Q: The target is the PTS family cellobiose porter component IIA, from the Terrabacteria group.

Target sequence: MEGIESVAFQIIASVGSARSYYIEAIQAAKQGQIKRAKEMVAEGEKEFIQGHHAHAGLIQKEAANESVHLNLILMHAEDQLMSAEGFKIVAEEFIDAYERFEKLESRLS

Starting nanobody: DVQLVESGGGLVQPGGSLRLSCAASGFTFSDYIMSWFRQAPGKEREFIGAISTSGDSTYYAVSEKGRFTISRDNSKNTLYLQMNSLRPEDTAVYYCAAAQSLRFGTRPSGFDYWGQGTLVTVSS

The predicted pose of the binder on its target:
Amino acid sequence: MEGIESVAFQIIASVGSARSYYIEAIQAAKQGQIKRAKEMVAEGEKEFIQGHHAHAGLIQKEAANESVHLNLILMHAEDQLMSAEGFKIVAEEFIDAYERFEKLESRLS
Amino acid sequence: DVQLVESGGGLVQPGGSLRLSCAASGFTFSDYIMSWFRQAPGKEREFIGAISTSGDSTYYAVSEKGRFTISRDNSKNTLYLQMNSLRPEDTAVYYCAAAQSLRFGTRPSGFDYWGQGTLVTVSS
């Protein structure tokens, strides 16, 4: 099962990076850096896709006649995938909101 | 009380190899994911790779895969970076870093402890 633990580690690392990009994007947008925030979401998506590909590779092994034993680290990797997907949506909504605030503030100054 | 001390840096010619070490103290080394970063002058710290607490799993930045190998020896509380086929653009200060989990990312802000760095210069 060395392959499963290694795949789980790769999933956790890549989607964790994606989530950090999404969180940092919100902070950039909060400071008025809207273009940077959108770029950080795009970078996060590139990291997320790597985790998704690693996960798909595991599914392919299972479909190809090998049992994949469920364990806690694989379940944890799945939870982190779902969490990162959620944070992308949240980041996009906050970027929209802060972009509207910046436009309003620039008209009032 | 926590210390991470990098060593093994120096001047090396293009195409050469270099092995860096990071000696850890003041915490339970085997409980931490360890990572290497580097920072070229005028640039942000760049993630190189990470290794699981047991040493059985590694994750590398896409750009660095194939030339660099991360390993660890938990009995010696030491992290290693083997660098091969070195190029002038590999010139940077190399840092080791520790985190209890990568669930908060491979970005510098996700790491709890940092070394002071060791300079690697690749020049003919």

A: All structures and binding outcomes here are computed predictions, not measurements.

Q: The binder's Ser57, in CDR2, rests against target Ser6 and Phe9. With Ser57Ile, is predicted binding tightened or loosened?

A: Seemingly neither, so the starting design stays. Ile57 also reaches target Glu5, but binder Tyr59 loses contact with target Ser14 and its hydrogen bond to Glu47, which may offset the gain.

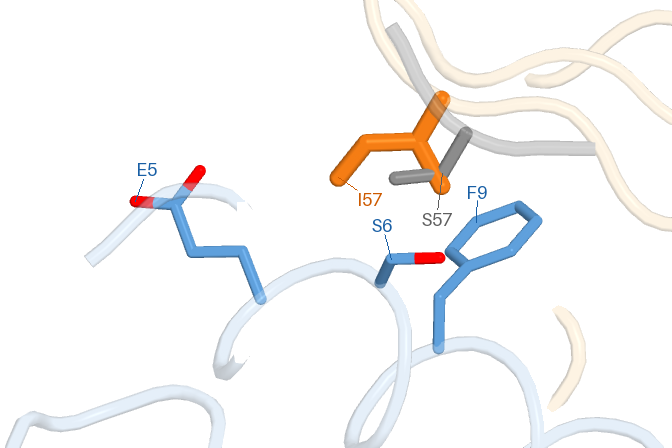
Ser57Ile, with the old side chain gray, the new one orange, and target Glu5, Ser6 and Phe9 blue. The close-ups each come from a single predicted structure, whose polar contacts are dashed; the text goes by what most predictions agree on, which may be fewer bonds.

Q: Binder Ser52 touches target Phe9, while Arg103 in CDR3 makes a backbone hydrogen bond to the similarly charged target Arg19. Is Ser52Tyr with Arg103Asn predicted to bind worse than the start?

A: Yes, worse. The variant has no reliable placement on the target, and neither change can be blamed alone.

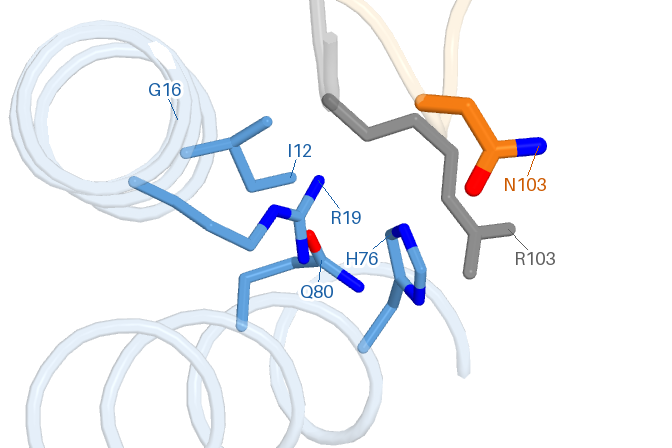
Arg103Asn with target Ile12, Gly16, Arg19, His76 and Gln80.

Q: At that same spot beside target Arg19, is predicted binding preserved, improved or reduced following Arg103Phe?

A: Improved, making this the best design so far. Phe103 keeps the backbone bond and lies against Arg19, probably replacing charge repulsion with useful packing. Binder Ala50 also meets target Phe9, though Tyr59 loses its bond to target Glu47.

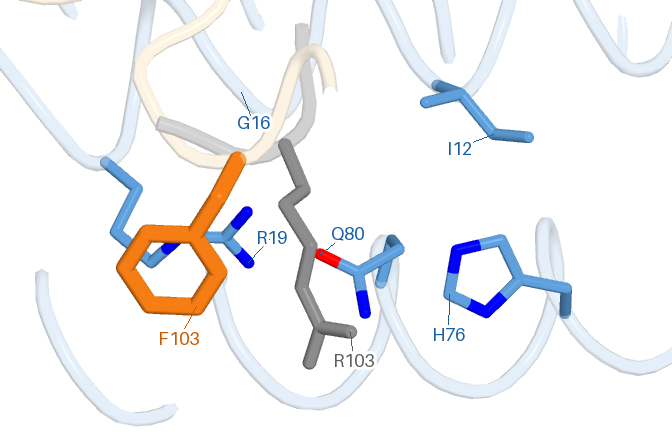
Arg103Phe with target Ile12, Gly16, Arg19, His76 and Gln80.

Q: Binder Leu102, in CDR3, sits against target Phe9 and Ala13. For predicted binding, is Leu102Trp an upgrade or a downgrade?

A: A downgrade. Trp102 adds target Ile12 and binder Tyr59 bonds to target Ser14, but binder Ala50 leaves Phe9. The large ring may fit this hydrophobic patch less well.

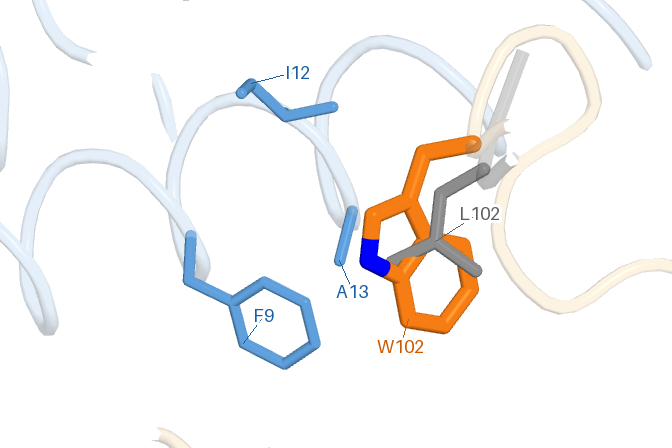
Leu102Trp with target Phe9, Ile12 and Ala13.

Q: Leu102Ile alters the same leucine, and Ser109Ala replaces a CDR3 serine that grazes target Glu24. Is the pair's predicted binding better, worse or the same as the best design so far?

A: Worse. Ile102 touches target Phe9, Ile12 and Ala13, Ala109 has no lasting contact, and binder Phe103 stops packing against target Arg19. The loop may be displaced, through either change.

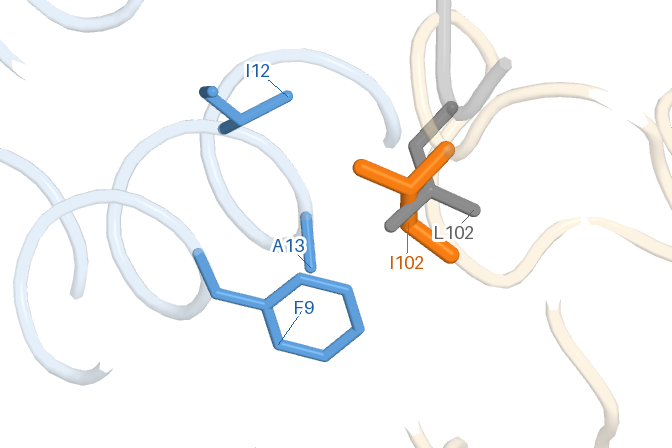
Leu102Ile with target Phe9, Ile12 and Ala13.

Q: What is the expected effect of Leu102Val alone, shortening the side chain that meets target Phe9 and Ala13?

A: It is expected to diminish binding. No dependable bound structure emerges. Valine branches closer to the backbone than leucine, so shape and reach probably matter here as well as hydrophobicity.

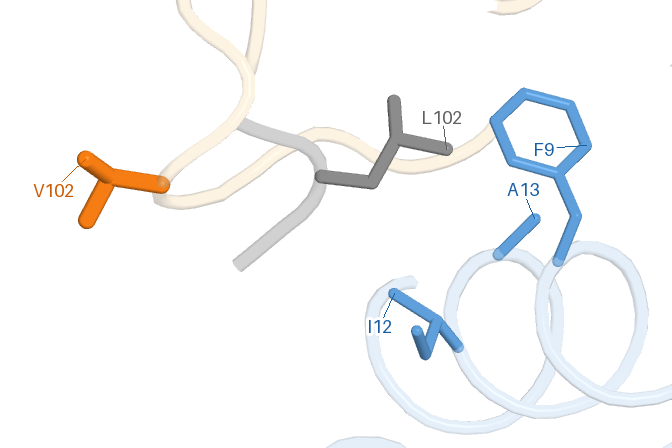
Leu102Val laid onto the earlier design's pose, with target Phe9, Ile12 and Ala13.

Q: Binder Ser57 contacts target Ser6 and Phe9, and Gly105 in CDR3 skims target Ala13, Gly16 and Ser17. Do Ser57Trp and Gly105Ser tighten or loosen modelled binding?

A: They loosen it greatly, by the look of it, and the binder's position is uncertain. Either a bulky ring at 57 or a side chain at 105 could crowd the target helix.

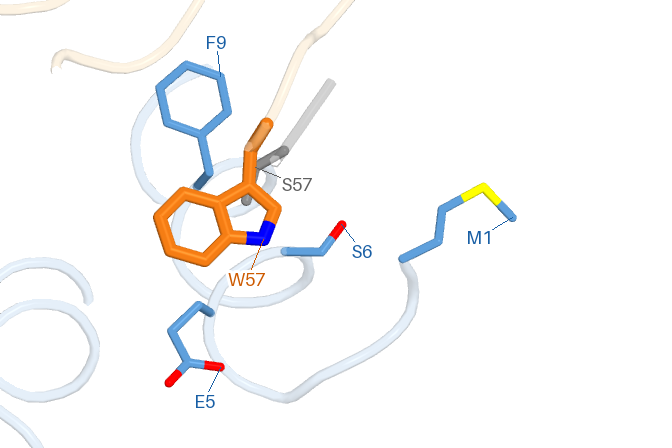
Ser57Trp with target Met1, Glu5, Ser6 and Phe9.

Q: Binder Leu102 covers target Phe9 and Ala13. Arg107, also in CDR3, lies against target Ser20 and Tyr21, hydrogen-bonds to that tyrosine and forms a salt bridge with Glu24. Is Leu102Gly with Arg107Lys predicted to bind worse than the best design so far?

A: Yes, far worse, with no clear bound arrangement. Glycine removes the hydrophobic side chain, while lysine keeps the charge but lacks arginine's flat hydrogen-bonding group. Either loss could matter.

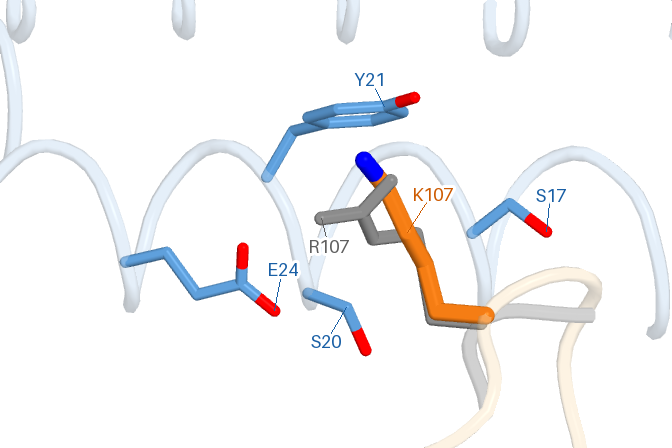
Arg107Lys laid onto the earlier design's pose, with target Ser17, Ser20, Tyr21 and Glu24.

Q: In CDR3, Gly105 brushes the target helix and Gly110 makes no consistent contact. Is predicted binding preserved, improved or reduced following Gly105Thr and Gly110Leu?

A: Reduced. The binder shifts, and Thr105 hydrogen-bonds to target Arg19. Binder Ser57, the Thr58 backbone and Tyr59 gain bonds to target Ser6, Gln10 and Glu47, respectively. However, Tyr59 and Leu102 leave target Phe9, and Leu102 also leaves Ala13. The polar gains apparently fail to repay the lost packing.

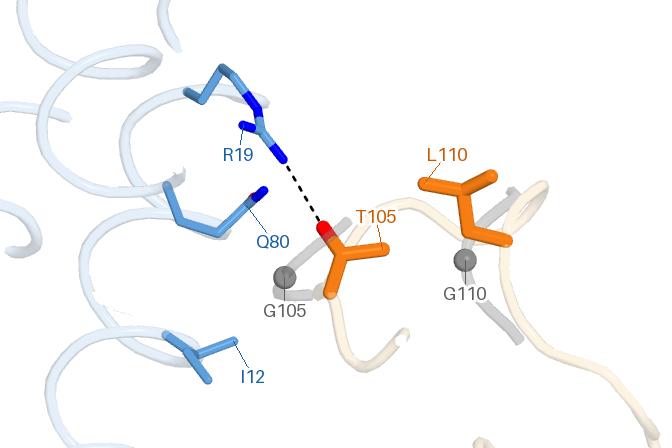
Gly105Thr and Gly110Leu, with the old binder laid onto the new pose, beside target Ile12, Arg19 and Gln80.

Q: Binder Thr106 hydrogen-bonds to target Ser17 through both backbone and side chain, and Ser109 just reaches target Glu24. Are Thr106Ser and Ser109Thr together a predicted upgrade or downgrade?

A: A large downgrade, with no trustworthy structure to explain it. Both hydroxyls remain, so removing one methyl group or adding another may disturb the shape of CDR3.

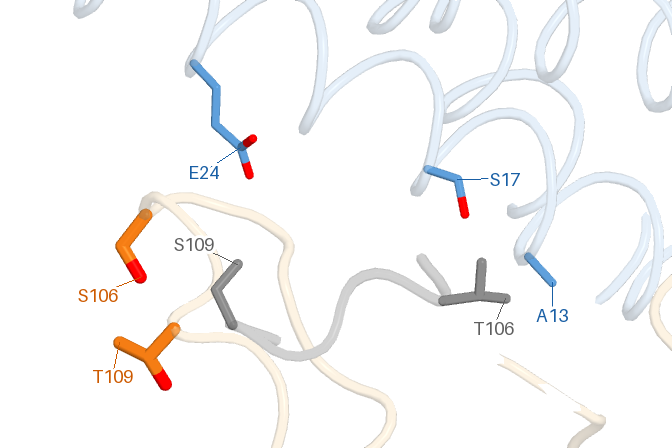
Thr106Ser and Ser109Thr laid onto the earlier design's pose, with target Ala13, Ser17 and Glu24.

Q: Asp56 in CDR2 has no stable target contact. Phe104 in CDR3 touches target Ser20 and Ile23, with a backbone bond to Ser20. With Asp56Gly and Phe104Tyr, is predicted binding better, worse or the same?

A: Better, and both changes carry forward. Gly56 grazes target Ser6, while Tyr104 keeps only the Ser20 packing. Binder Tyr59 bonds to target Ser14, Leu102 reaches target Ile12, and Arg107 moves its hydrogen bond from target Tyr21 to Ser20. The benefit may come from these neighbours settling, but neither change is isolated.

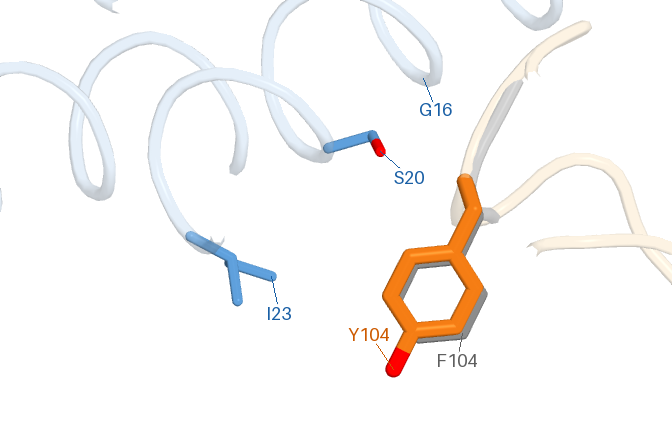
Phe104Tyr with target Gly16, Ser20 and Ile23.

Q: Binder Phe103 now rests on target Arg19 and Phe87, keeping its backbone bond to Arg19. What is the expected effect of Phe103Gln?

A: It is expected to diminish binding sharply. Gln103 retains the backbone bond, hydrogen-bonds to target His76 and touches Gln80, but loses the ring's packing. CDR2 contacts rearrange, and binder Leu102 leaves target Ile12. A ring seems to suit this surface better than an amide.

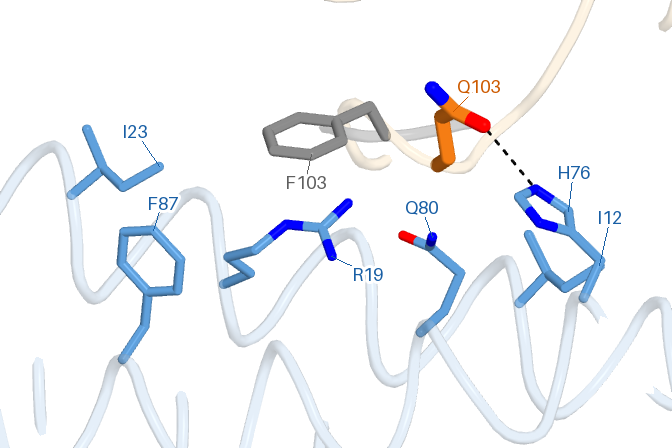
Phe103Gln with target Arg19, His76, Gln80 and Phe87.

Q: Binder Ser57 now touches target Phe9, and Thr106 still bonds to target Ser17. With Ser57Leu and Thr106Val, is predicted binding tightened or loosened?

A: Tightened, it appears, and both join the best design so far. Leu57 spans target Glu5 and Phe9, although binder Ala50 leaves Phe9. Val106 keeps just the backbone bond to Ser17, and binder Gly105 gains a backbone-to-backbone bond with target Gly16. Leucine may add packing while valine preserves threonine's branched shape, but their contributions cannot be separated.

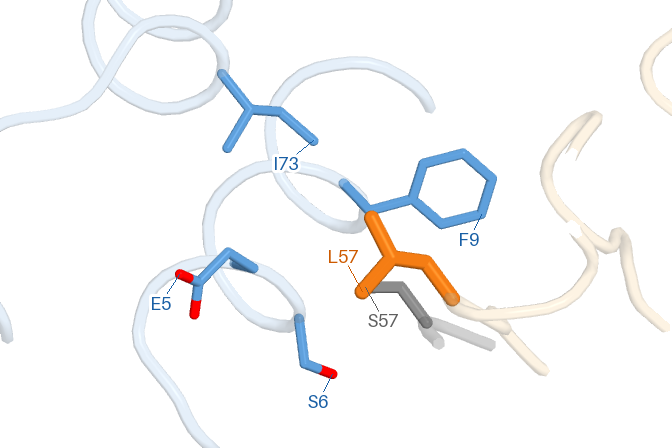
Ser57Leu with target Glu5, Ser6, Phe9 and Ile73.

Q: Ile33 in CDR1 has no persistent target contact at this stage, and binder Tyr104 leans on target Ser20. Is Ile33Thr with Tyr104Phe predicted to bind worse than the best design so far?

A: Yes, far worse, and no convincing complex forms in the prediction. The earlier contacts do not explain such a drop. Ile33 might support the binding loops, or the tyrosine hydroxyl might matter.

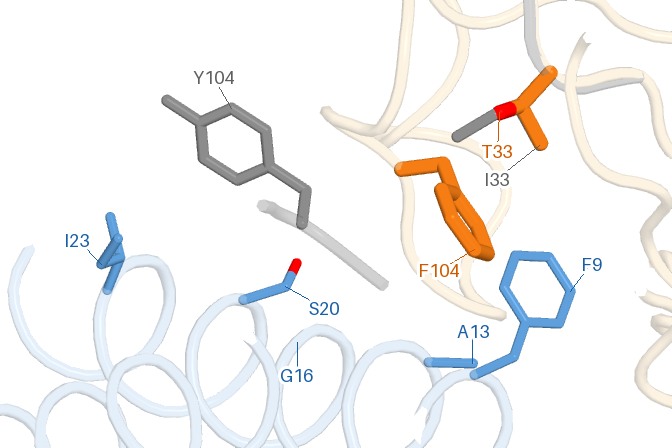
Tyr104Phe and Ile33Thr laid onto the earlier design's pose, with target Phe9, Ala13, Gly16, Ser20 and Ile23.

Q: Binder Gly105 has that backbone bond with target Gly16. Is modelled binding preserved, improved or reduced following Gly105Asn?

A: Greatly reduced, with the binder's placement unresolved. The close approach of the backbones probably leaves little room for a side chain, consistent with the variants carrying serine or threonine here.

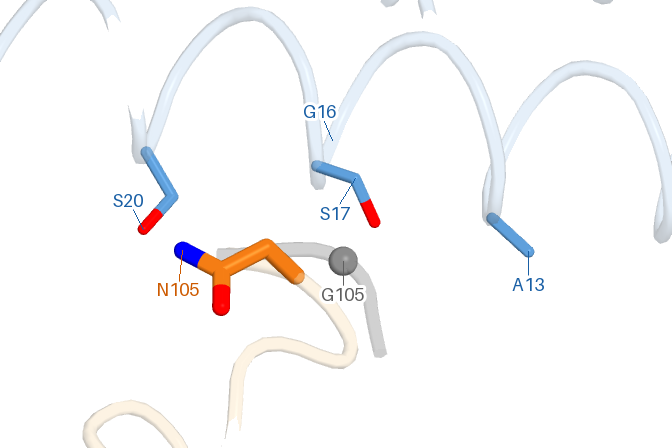
Gly105Asn laid onto the earlier design's pose, with target Ala13, Gly16, Ser17 and Ser20.

Q: Thr58 in CDR2 lightly touches target Ser6 and Phe9, and binder Leu102 nestles against target Phe9, Ile12 and Ala13. Is Thr58Ser with Leu102Ile a predicted upgrade or downgrade?

A: A large downgrade. Both new residues keep the same partners, and binder Tyr104 even gains target Ile23, so the contacts do not account for it. Isoleucine at 102 again accompanies a loss, though never as the sole change.

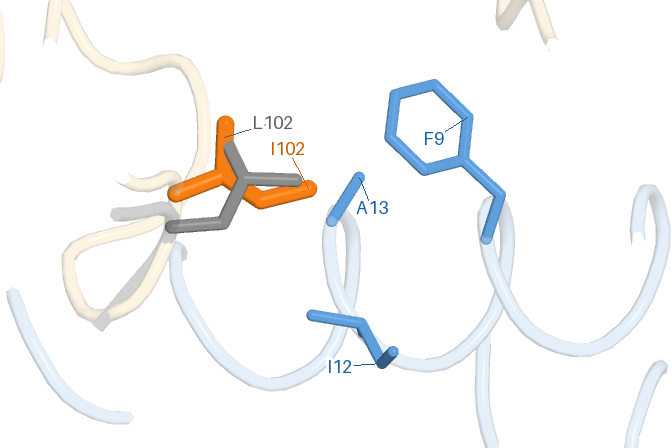
Leu102Ile with target Phe9, Ile12 and Ala13.

Q: Binder Ser52 meets target Phe9, and Phe103 lies against target Arg19 and Phe87. With Ser52Val and Phe103Trp, is predicted binding better, worse or the same?

A: Worse. Both retain those contacts, and Trp103 adds target Gln80. But binder Leu102 leaves target Ile12, and binder Gly105 and Ser109 lose hydrogen bonds to target Gly16 and Glu24, respectively. Extra bulk at either site may lift CDR3 from the helix.

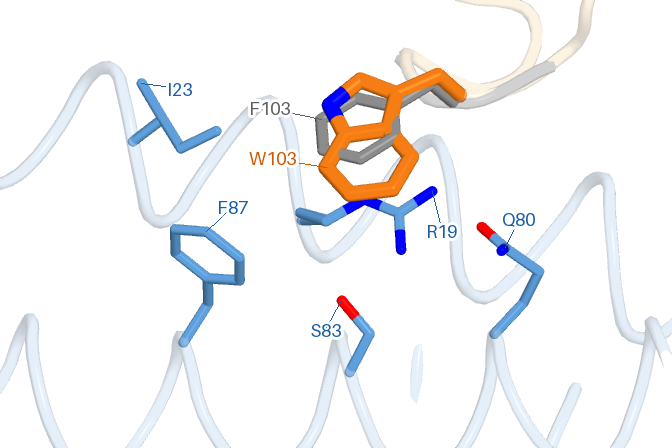
Phe103Trp with target Arg19, Ile23, Gln80, Ser83 and Phe87.

Q: Which design is best overall?

A: The one carrying Asp56Gly, Ser57Leu, Arg103Phe, Phe104Tyr and Thr106Val. It is predicted to bind far better than the start, with moderate confidence in its interface.

Final sequence: DVQLVESGGGLVQPGGSLRLSCAASGFTFSDYIMSWFRQAPGKEREFIGAISTSGGLTYYAVSEKGRFTISRDNSKNTLYLQMNSLRPEDTAVYYCAAAQSLFYGVRPSGFDYWGQGTLVTVSS

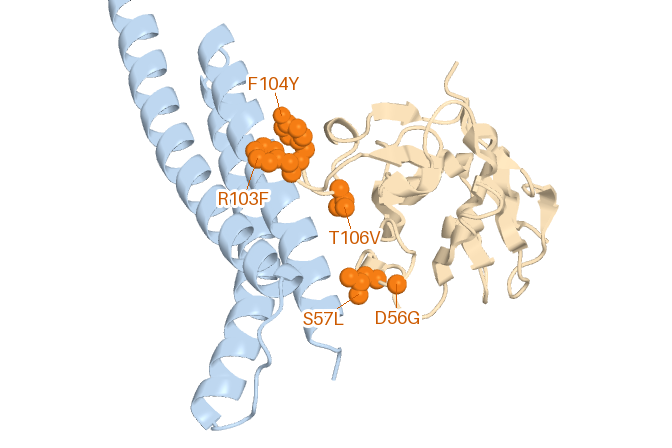
The final complex, with the target pale blue, the binder pale orange and side chains that differ from the start as orange spheres.

Q: What does this target want from a binder?

A: The predictions favor hydrophobic cover over target Phe9, Ile12 and Ala13. Binder Leu102 spans that patch, and every variant replacing it fares worse. Binder Ser52, Leu57 and Tyr59 also gather around Phe9, with Tyr59 hydrogen-bonding to target Ser14.

Further along CDR3, they favor phenylalanine at 103 against target Arg19 and Phe87, and glycine at 105 close to target Gly16. Tyr104 rests on target Ser20 and Val106 bonds through its backbone to target Ser17, though these, like Gly56 and Leu57, enter only in paired changes. Binder Arg107 and Ser109 supply a salt bridge and a hydrogen bond to target Glu24.

The predictions argue against positive charge or a polar amide at 103, a side chain at 105, and reshaping Leu102. Added bulk or new hydrogen bonds seem not to pay when they cost the existing fit along the helix.